The binder covered a largely helical surface of its target, a formylmethanofuran dehydrogenase subunit E domain-containing protein from Armatimonadota. Tryptophans and aliphatic side chains gave this surface a nonpolar character, interspersed with acidic and amide groups. The binder was a nanobody of 113 residues. No experiment stands behind the structures or binding outcomes described here; all are computed predictions.

Target sequence: MEEKALDWESIRGFHGHLGPWLVIGMKIGWAALEELKARPHFGIEVTAWCPDAPPPSCMVDGLQWSTGATYGKRNIVLKPSDAFRVQVRNKDTGETIVATLHPQTPANVKQWFDTLGDEASSQKVWNTPNDELFTLAPSVP

Starting nanobody: DVQLVESGGGLVQPGGSLRLSCAASESLSSIYFVAWYRQGPGEQRELVAVILNNGAALYADSVKGRFTISRDNAKNMVYLLMSNLRPEDTAVYYCNRLVGGPWGQGTQVTVSS

A model of the two together, with the target as the first chain:
Amino acid sequence: MEEKALDWESIRGFHGHLGPWLVIGMKIGWAALEELKARPHFGIEVTAWCPDAPPPSCMVDGLQWSTGATYGKRNIVLKPSDAFRVQVRNKDTGETIVATLHPQTPANVKQWFDTLGDEASSQKVWNTPNDELFTLAPSVP
Amino acid sequence: DVQLVESGGGLVQPGGSLRLSCAASESLSSIYFVAWYRQGPGEQRELVAVILNNGAALYADSVKGRFTISRDNAKNMVYLLMSNLRPEDTAVYYCNRLVGGPWGQGTQVTVSS
Repeated sequence: MEEKALDWESIRGFHGHLGPWLVIGMKIGWAALEELKARPHFGIEVTAWCPDAPPPSCMVDGLQWSTGATYGKRNIVLKPSDAFRVQVRNKDTGETIVATLHPQTPANVKQWFDTLGDEASSQKVWNTPNDELFTLAPSVP
Repeated sequence: DVQLVESGGGLVQPGGSLRLSCAASESLSSIYFVAWYRQGPGEQRELVAVILNNGAALYADSVKGRFTISRDNAKNMVYLLMSNLRPEDTAVYYCNRLVGGPWGQGTQVTVSS
């Protein structure tokens, strides 16, 4: 894991600001990498189902930051959906894991954003344990 | 799965210091992120600090400059050194993998005069 992975200034430089959907994507990507024991950057394929417009699509930037999968490397894709689901495959092992947001998470994020703004709602998402935001489970073979 | 067990809590006066310990049941070197959380009375559990397997650390704004997280992979230990403690730091403190896992019982820290 690269030393700058948790450098908020570098993250802000990458995305242009901090937002709660960015942080959700970052948390999902790190959780997937650790559970799969995957090599970041080249050892994974990421598929994100989410609305294809900001703010929710900013989750893709968070996934790129944490996993190192990028549009240019063609190992991350956004598929427009009303669902909030992320699939990560370990290319070395073939193992797959799926993160699914809890039904209440999008509404909670919107409420936090509307009441706190982008910076403070990002901190709120960061400070919230993963198991209160999403489930993470192996894909059925 | 890896179990993480907290210890080292206690009663301390404002301005005092306390070091919490987090013992891992398995090799800590395979765990990318270890985090300390805390839960105050009537509050939800919230992140306090995170440490990566390479030693890089991130802190909540409320504790930045006062708390230091560290890890000793050889001893399978993560520590939280808390300095200049305030009554607001009173909480049950938990360590866990950032990515999730079973919660321990936590360790109580009480800051009172």

Each round made substitutions in the reference, meaning the best nanobody so far, and compared the variant with it.

## Round 1: Phe33Val

Set against the reference, Phe33Val was far inferior in predicted binding. Phe33, in CDR1, had rested against target Met1, Leu6 and Trp30, and the variant had no reliable binding mode. Valine was probably too short to replace the ring in this arrangement.

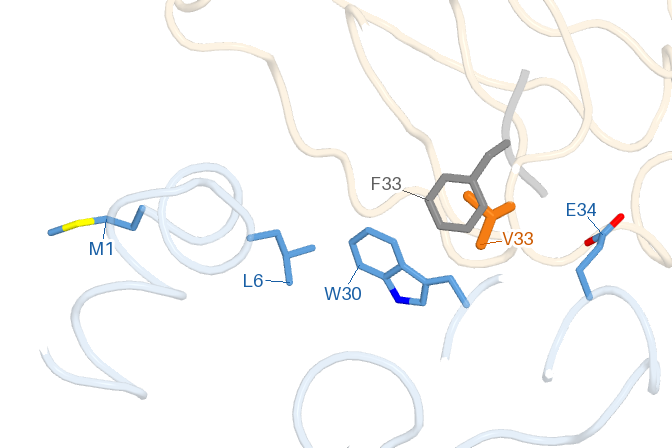
Phe33Val, with the old side chain in gray, the new in orange, and target Met1, Leu6, Trp30 and Glu34 in blue. Only one of the repeated predictions is pictured each time, with dashes for its possible hydrogen bonds; the text follows the consensus of the predictions, so the two can differ.

## Round 2: Gly100Pro

For predicted binding, Gly100Pro was very harmful. Gly100, in CDR3, had made no lasting contact, yet with proline the nanobody could not be placed with confidence. Proline restricts the backbone and may have disturbed neighboring contacts.

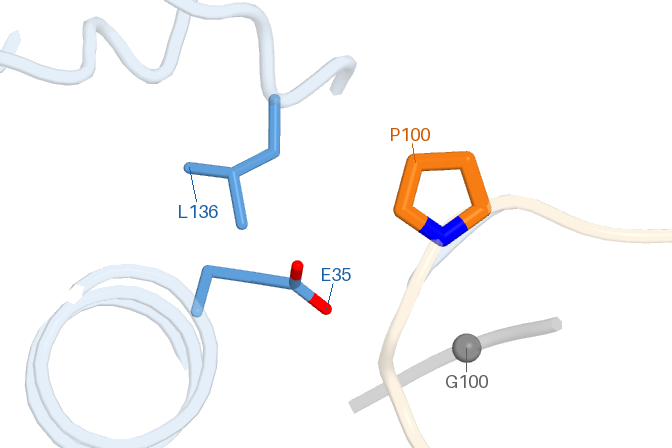
Gly100Pro laid onto the reference pose, with target Glu35 and Leu136.

## Round 3: Asn54Leu

When Asn54Leu was introduced, modelled binding declined sharply. Asn54, in CDR2, had only grazed target Met1, Glu2 and Glu3, and the variant's position was uncertain. Leucine may have been a poor neighbor for this acidic stretch.

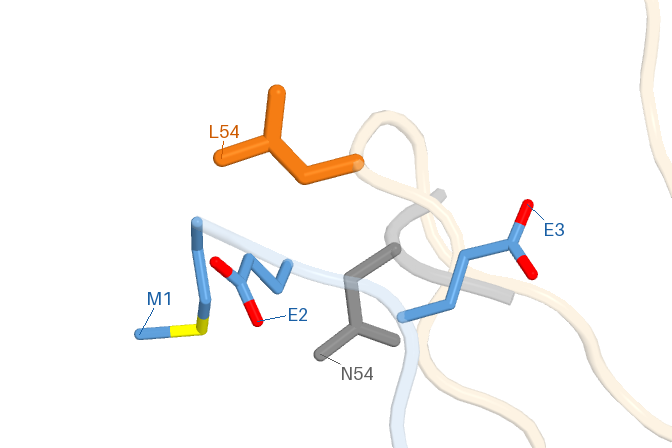
Asn54Leu beside target Met1, Glu2 and Glu3.

## Round 4: Phe33Tyr

Phe33Tyr greatly weakened predicted binding. Tyrosine kept the ring that had met target Met1, Leu6 and Trp30, but no dependable complex emerged. Its hydroxyl may have been hard to accommodate among nonpolar groups.

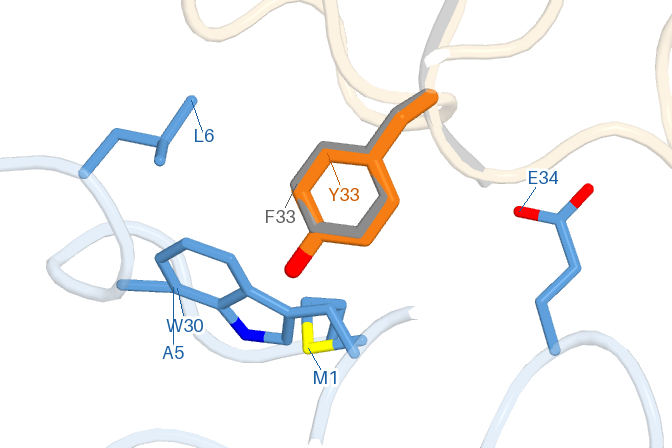
Phe33Tyr laid onto the reference pose, with target Met1, Ala5, Leu6, Trp30 and Glu34.

## Round 5: Phe33His/Leu98Asp

Compared with the reference, Phe33His/Leu98Asp was predicted to bind far less well. Leu98, in CDR3, had lain against target Trp126 and made a backbone hydrogen bond to target Asn130. The variant found no settled orientation. Both substitutions made nonpolar contacts polar, a likely cost that could not be assigned to either alone.

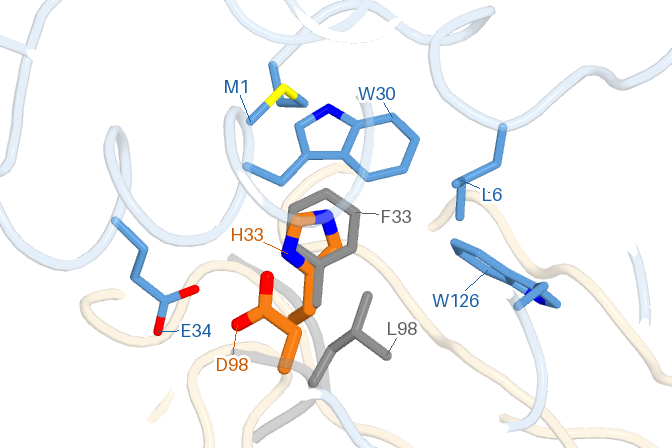
Phe33His/Leu98Asp laid onto the reference pose, with target Met1, Leu6, Trp30, Glu34 and Trp126.

## Round 6: Ile31Phe/Leu58Met

Ile31Phe/Leu58Met was highly detrimental to computed binding. Ile31, in CDR1, had brushed target Glu34, while Leu58, in CDR2, sat among target Leu6, Trp8 and Trp126. The variant could not be reliably positioned. Either the added bulk or the more flexible methionine might have been responsible.

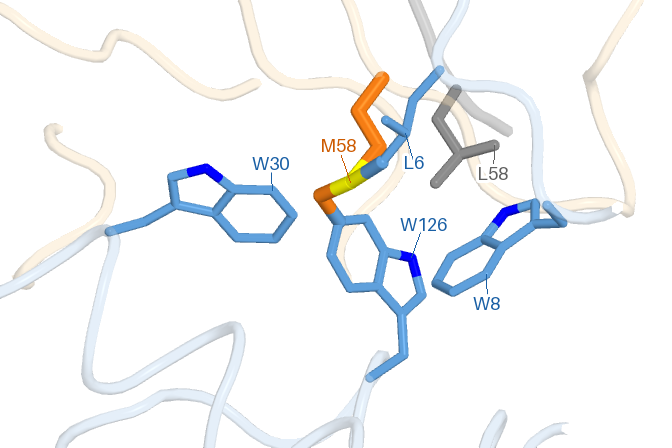
Leu58Met among target Leu6, Trp8, Trp30 and Trp126.

## Round 7: Asn54Tyr

With Asn54Tyr in place, predicted binding fell steeply. The light contact with target Met1, Glu2 and Glu3 gave way to an ill-defined complex. As with leucine, a larger, less polar residue seemed unsuited to this edge.

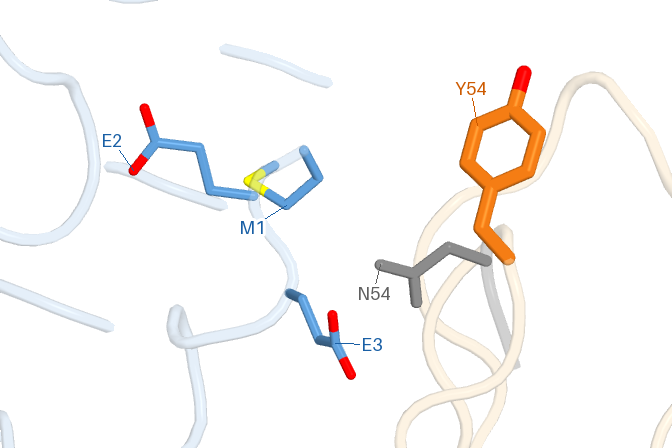
Asn54Tyr laid onto the reference pose, with target Met1, Glu2 and Glu3.

## Round 8: Ile31Trp

Ile31Trp severely weakened modelled binding and left no trustworthy pose. The marginal contact of Ile31 with target Glu34 did not explain so large a loss.

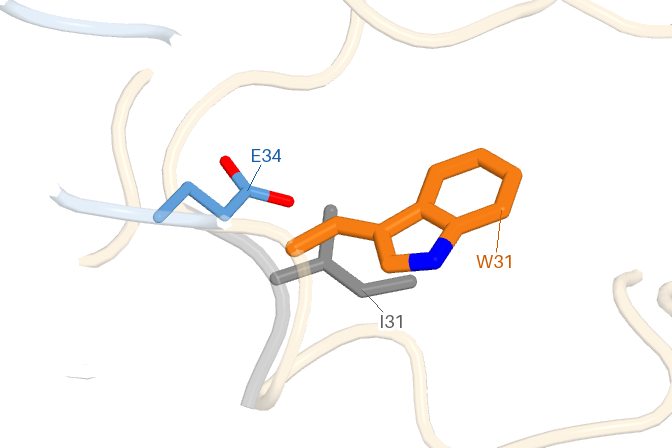
Ile31Trp laid onto the reference pose, with target Glu34.

## Round 9: Phe33Trp/Leu58Met

Against the reference, still the starting nanobody, Phe33Trp/Leu58Met was far inferior in predicted binding. Both original side chains had touched target Leu6 and nearby tryptophans, and the variant's placement was unresolved. The larger indole may have crowded this patch, although Leu58Met, shared with round 6, could equally have been the cause.

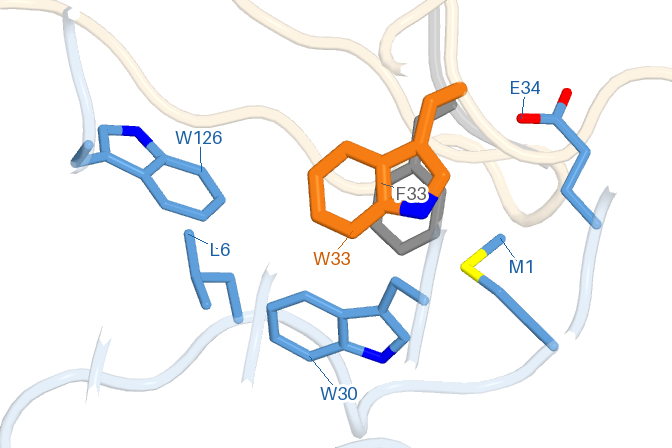
Phe33Trp with target Met1, Leu6, Trp30, Glu34 and Trp126.

## Round 10: Phe33Val/Gly100Pro

For predicted binding, Phe33Val/Gly100Pro was beneficial, and the variant became the reference. The nanobody shifted on the surface. Position 33 gave up target Met1, Leu6 and Trp30 for packing and a backbone hydrogen bond with target Glu34. Where glycine had lacked a steady partner, Pro100 met target Asn130, Asp131, Phe134 and Leu136.

Elsewhere in the binder, Ser30 gained a backbone hydrogen bond to target Lys37, Glu46 reached target Asn127, and Val50 reached target Trp30. Each substitution alone had been predicted to be very harmful, so the gain belonged to the pair. Plausibly, the smaller valine allowed a pose in which the proline ring found a nonpolar seat.

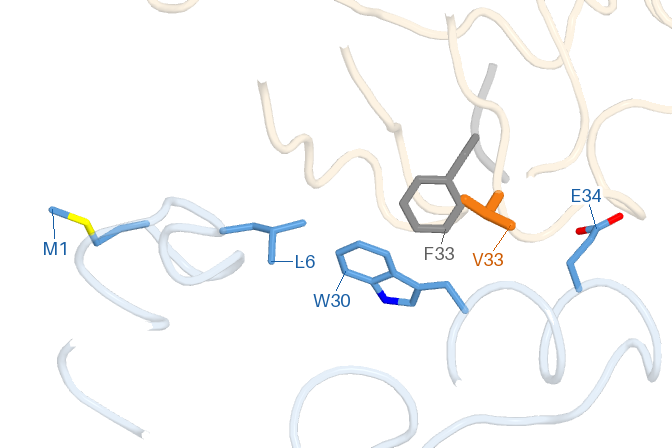
Phe33Val with target Met1, Leu6, Trp30 and Glu34.

## Round 11: Pro100Thr

When Pro100Thr entered the new reference, predicted binding declined. Threonine retained contact with target Asn130, Asp131 and Phe134 but lost Leu136. That nonpolar contact, perhaps together with backbone rigidity, appeared to favor proline, which was kept.

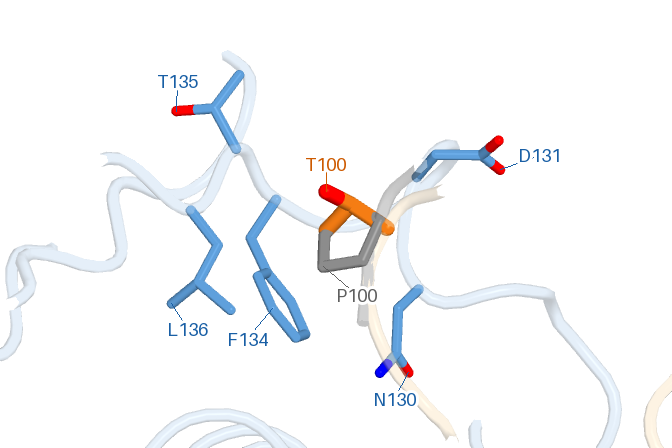
Pro100Thr with target Asn130, Asp131, Phe134, Thr135 and Leu136.

## Round 12: Tyr32Thr/Ala57Ile

Tyr32Thr/Ala57Ile greatly weakened computed binding. Tyr32, in CDR1, had leaned on target Leu33 and Lys37, with hydrogen bonds involving backbone atoms to target Glu34 and Lys37. Ala57, in CDR2, had scarcely reached target Leu6. The variant gave no credible complex. Loss of the tyrosine seemed the likelier cause, but it was not tested alone.

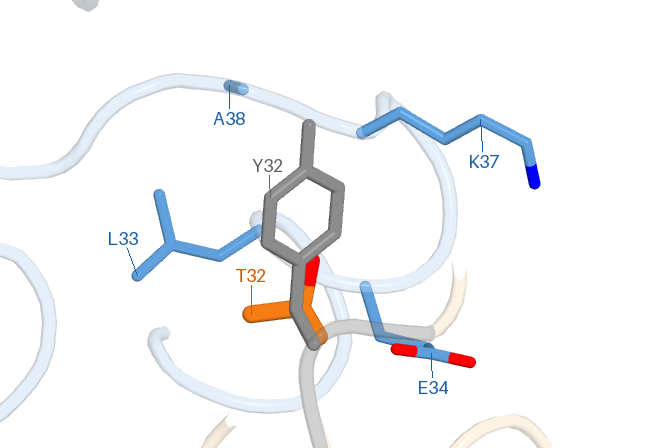
Tyr32Thr with target Leu33, Glu34, Lys37 and Ala38.

## Round 13: Leu98Phe

Set against the reference, Leu98Phe was superior in predicted binding and was carried forward. In the shifted pose, leucine had contacted target Trp30 and made a backbone hydrogen bond to target Asn130. Phenylalanine preserved both and added packing against target Lys27, Trp126 and Asn130.

The broad ring probably filled the space by the tryptophans better. This apparently outweighed the contacts lost between binder Glu46, Val50 and Leu58 and target Asn127, Trp30 and Ile11, respectively.

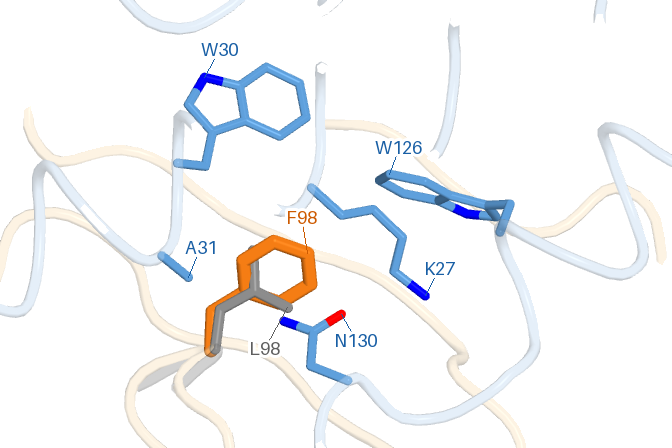
Leu98Phe with target Lys27, Trp30, Ala31, Trp126 and Asn130.

## Round 14: Gly101Lys

Gly101Lys was harmful to modelled binding. Both glycine and lysine at this CDR3 position only skimmed target Asp131, and no salt bridge appeared. The contacts left the decline unexplained.

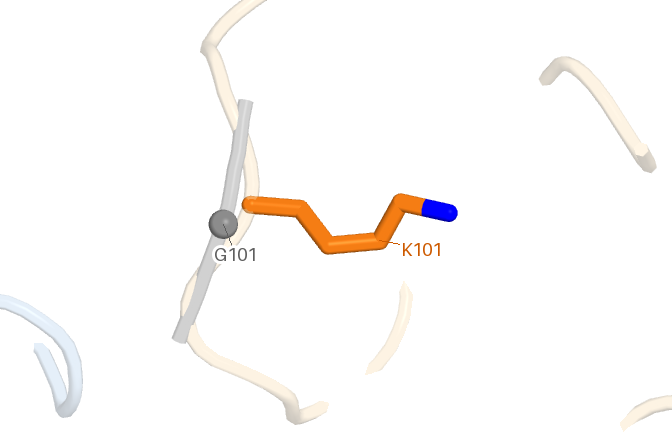
Gly101Lys, with no target residue near enough to be drawn.

## Round 15: Val50Ile

When Val50Ile was introduced, predicted binding improved, giving a new reference. Val50, in CDR2, had touched target Trp126, whereas isoleucine spanned target Trp30 and Trp126. Its extra carbon probably filled a gap while preserving the branched shape. Binder Leu58 also gained contact with target Ile11 and Trp30, and framework Gln44 formed a hydrogen bond to target Lys124.

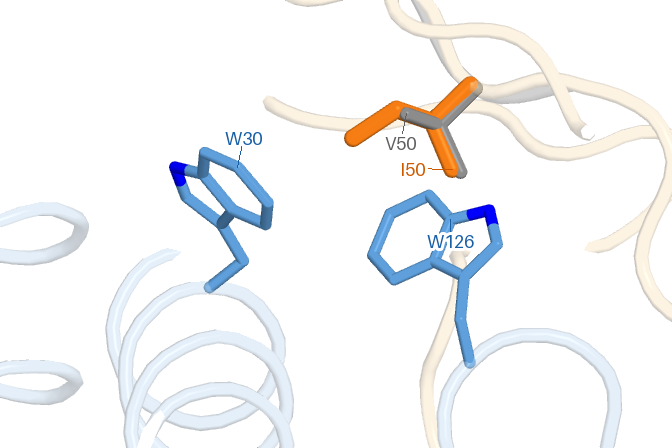
Val50Ile with target Trp30 and Trp126.

## Round 16: Val33Met/Phe98Leu

Val33Met/Phe98Leu greatly weakened predicted binding. Methionine kept the packing on target Trp30 and the backbone hydrogen bond to target Glu34 that valine made in this reference, and added target Leu33. Leucine, however, only brushed target Trp30, Ala31 and Asn130, losing the close packing and backbone hydrogen bond of Phe98.

Binder Leu52 and Leu58 both lost target Trp30, although binder Val99 gained target Ala31 and Glu35. Looser packing around the tryptophans was a likely cause, but the methionine may have contributed.

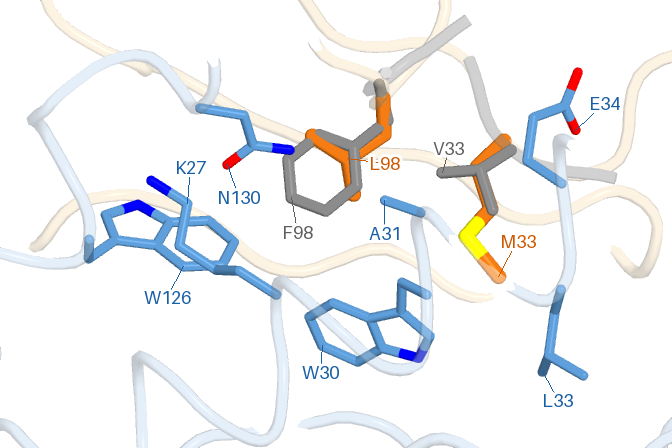
Val33Met/Phe98Leu with target Lys27, Trp30, Ala31, Leu33, Glu34, Trp126 and Asn130.

## The resulting interface

The best design was that of round 15, carrying Phe33Val/Val50Ile/Leu98Phe/Gly100Pro. It was predicted to bind far better than the starting nanobody, with a confidently modelled interface.

Final sequence: DVQLVESGGGLVQPGGSLRLSCAASESLSSIYVVAWYRQGPGEQRELVAIILNNGAALYADSVKGRFTISRDNAKNMVYLLMSNLRPEDTAVYYCNRFVPGPWGQGTQVTVSS

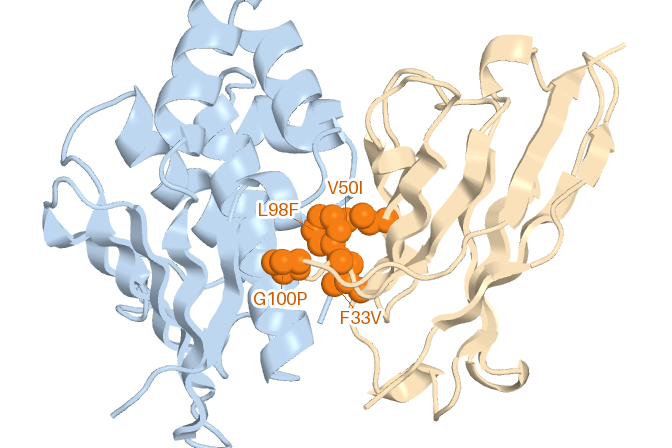
The whole final complex, with the target in pale blue, the binder in pale orange and the substituted side chains as orange spheres.

The predictions favored close nonpolar packing around target Trp30 and Trp126, supplied by an aromatic ring at binder position 98 and branched aliphatic chains at 50 and 58. They also favored a compact valine at 33 together with proline at 100, whose ring lay against target Phe134 and Leu136.

Polar contacts surrounded this core. Binder Tyr32 and Val33 made backbone hydrogen bonds to target Glu34, and binder Arg97 formed salt bridges with target Glu34 and Glu35. Framework Leu47 and Trp103 hydrogen-bonded to target Asn127 and Asp131, respectively, although, like Arg97, they were never varied.

In the starting pose, the predictions disfavored tryptophan at binder position 31, larger and less polar residues at 54, and either Val33 or Pro100 without the other. In the shifted pose, they disfavored threonine at 100, lysine at 101, and the paired substitutions that removed the aromatic ring at 32 or 98.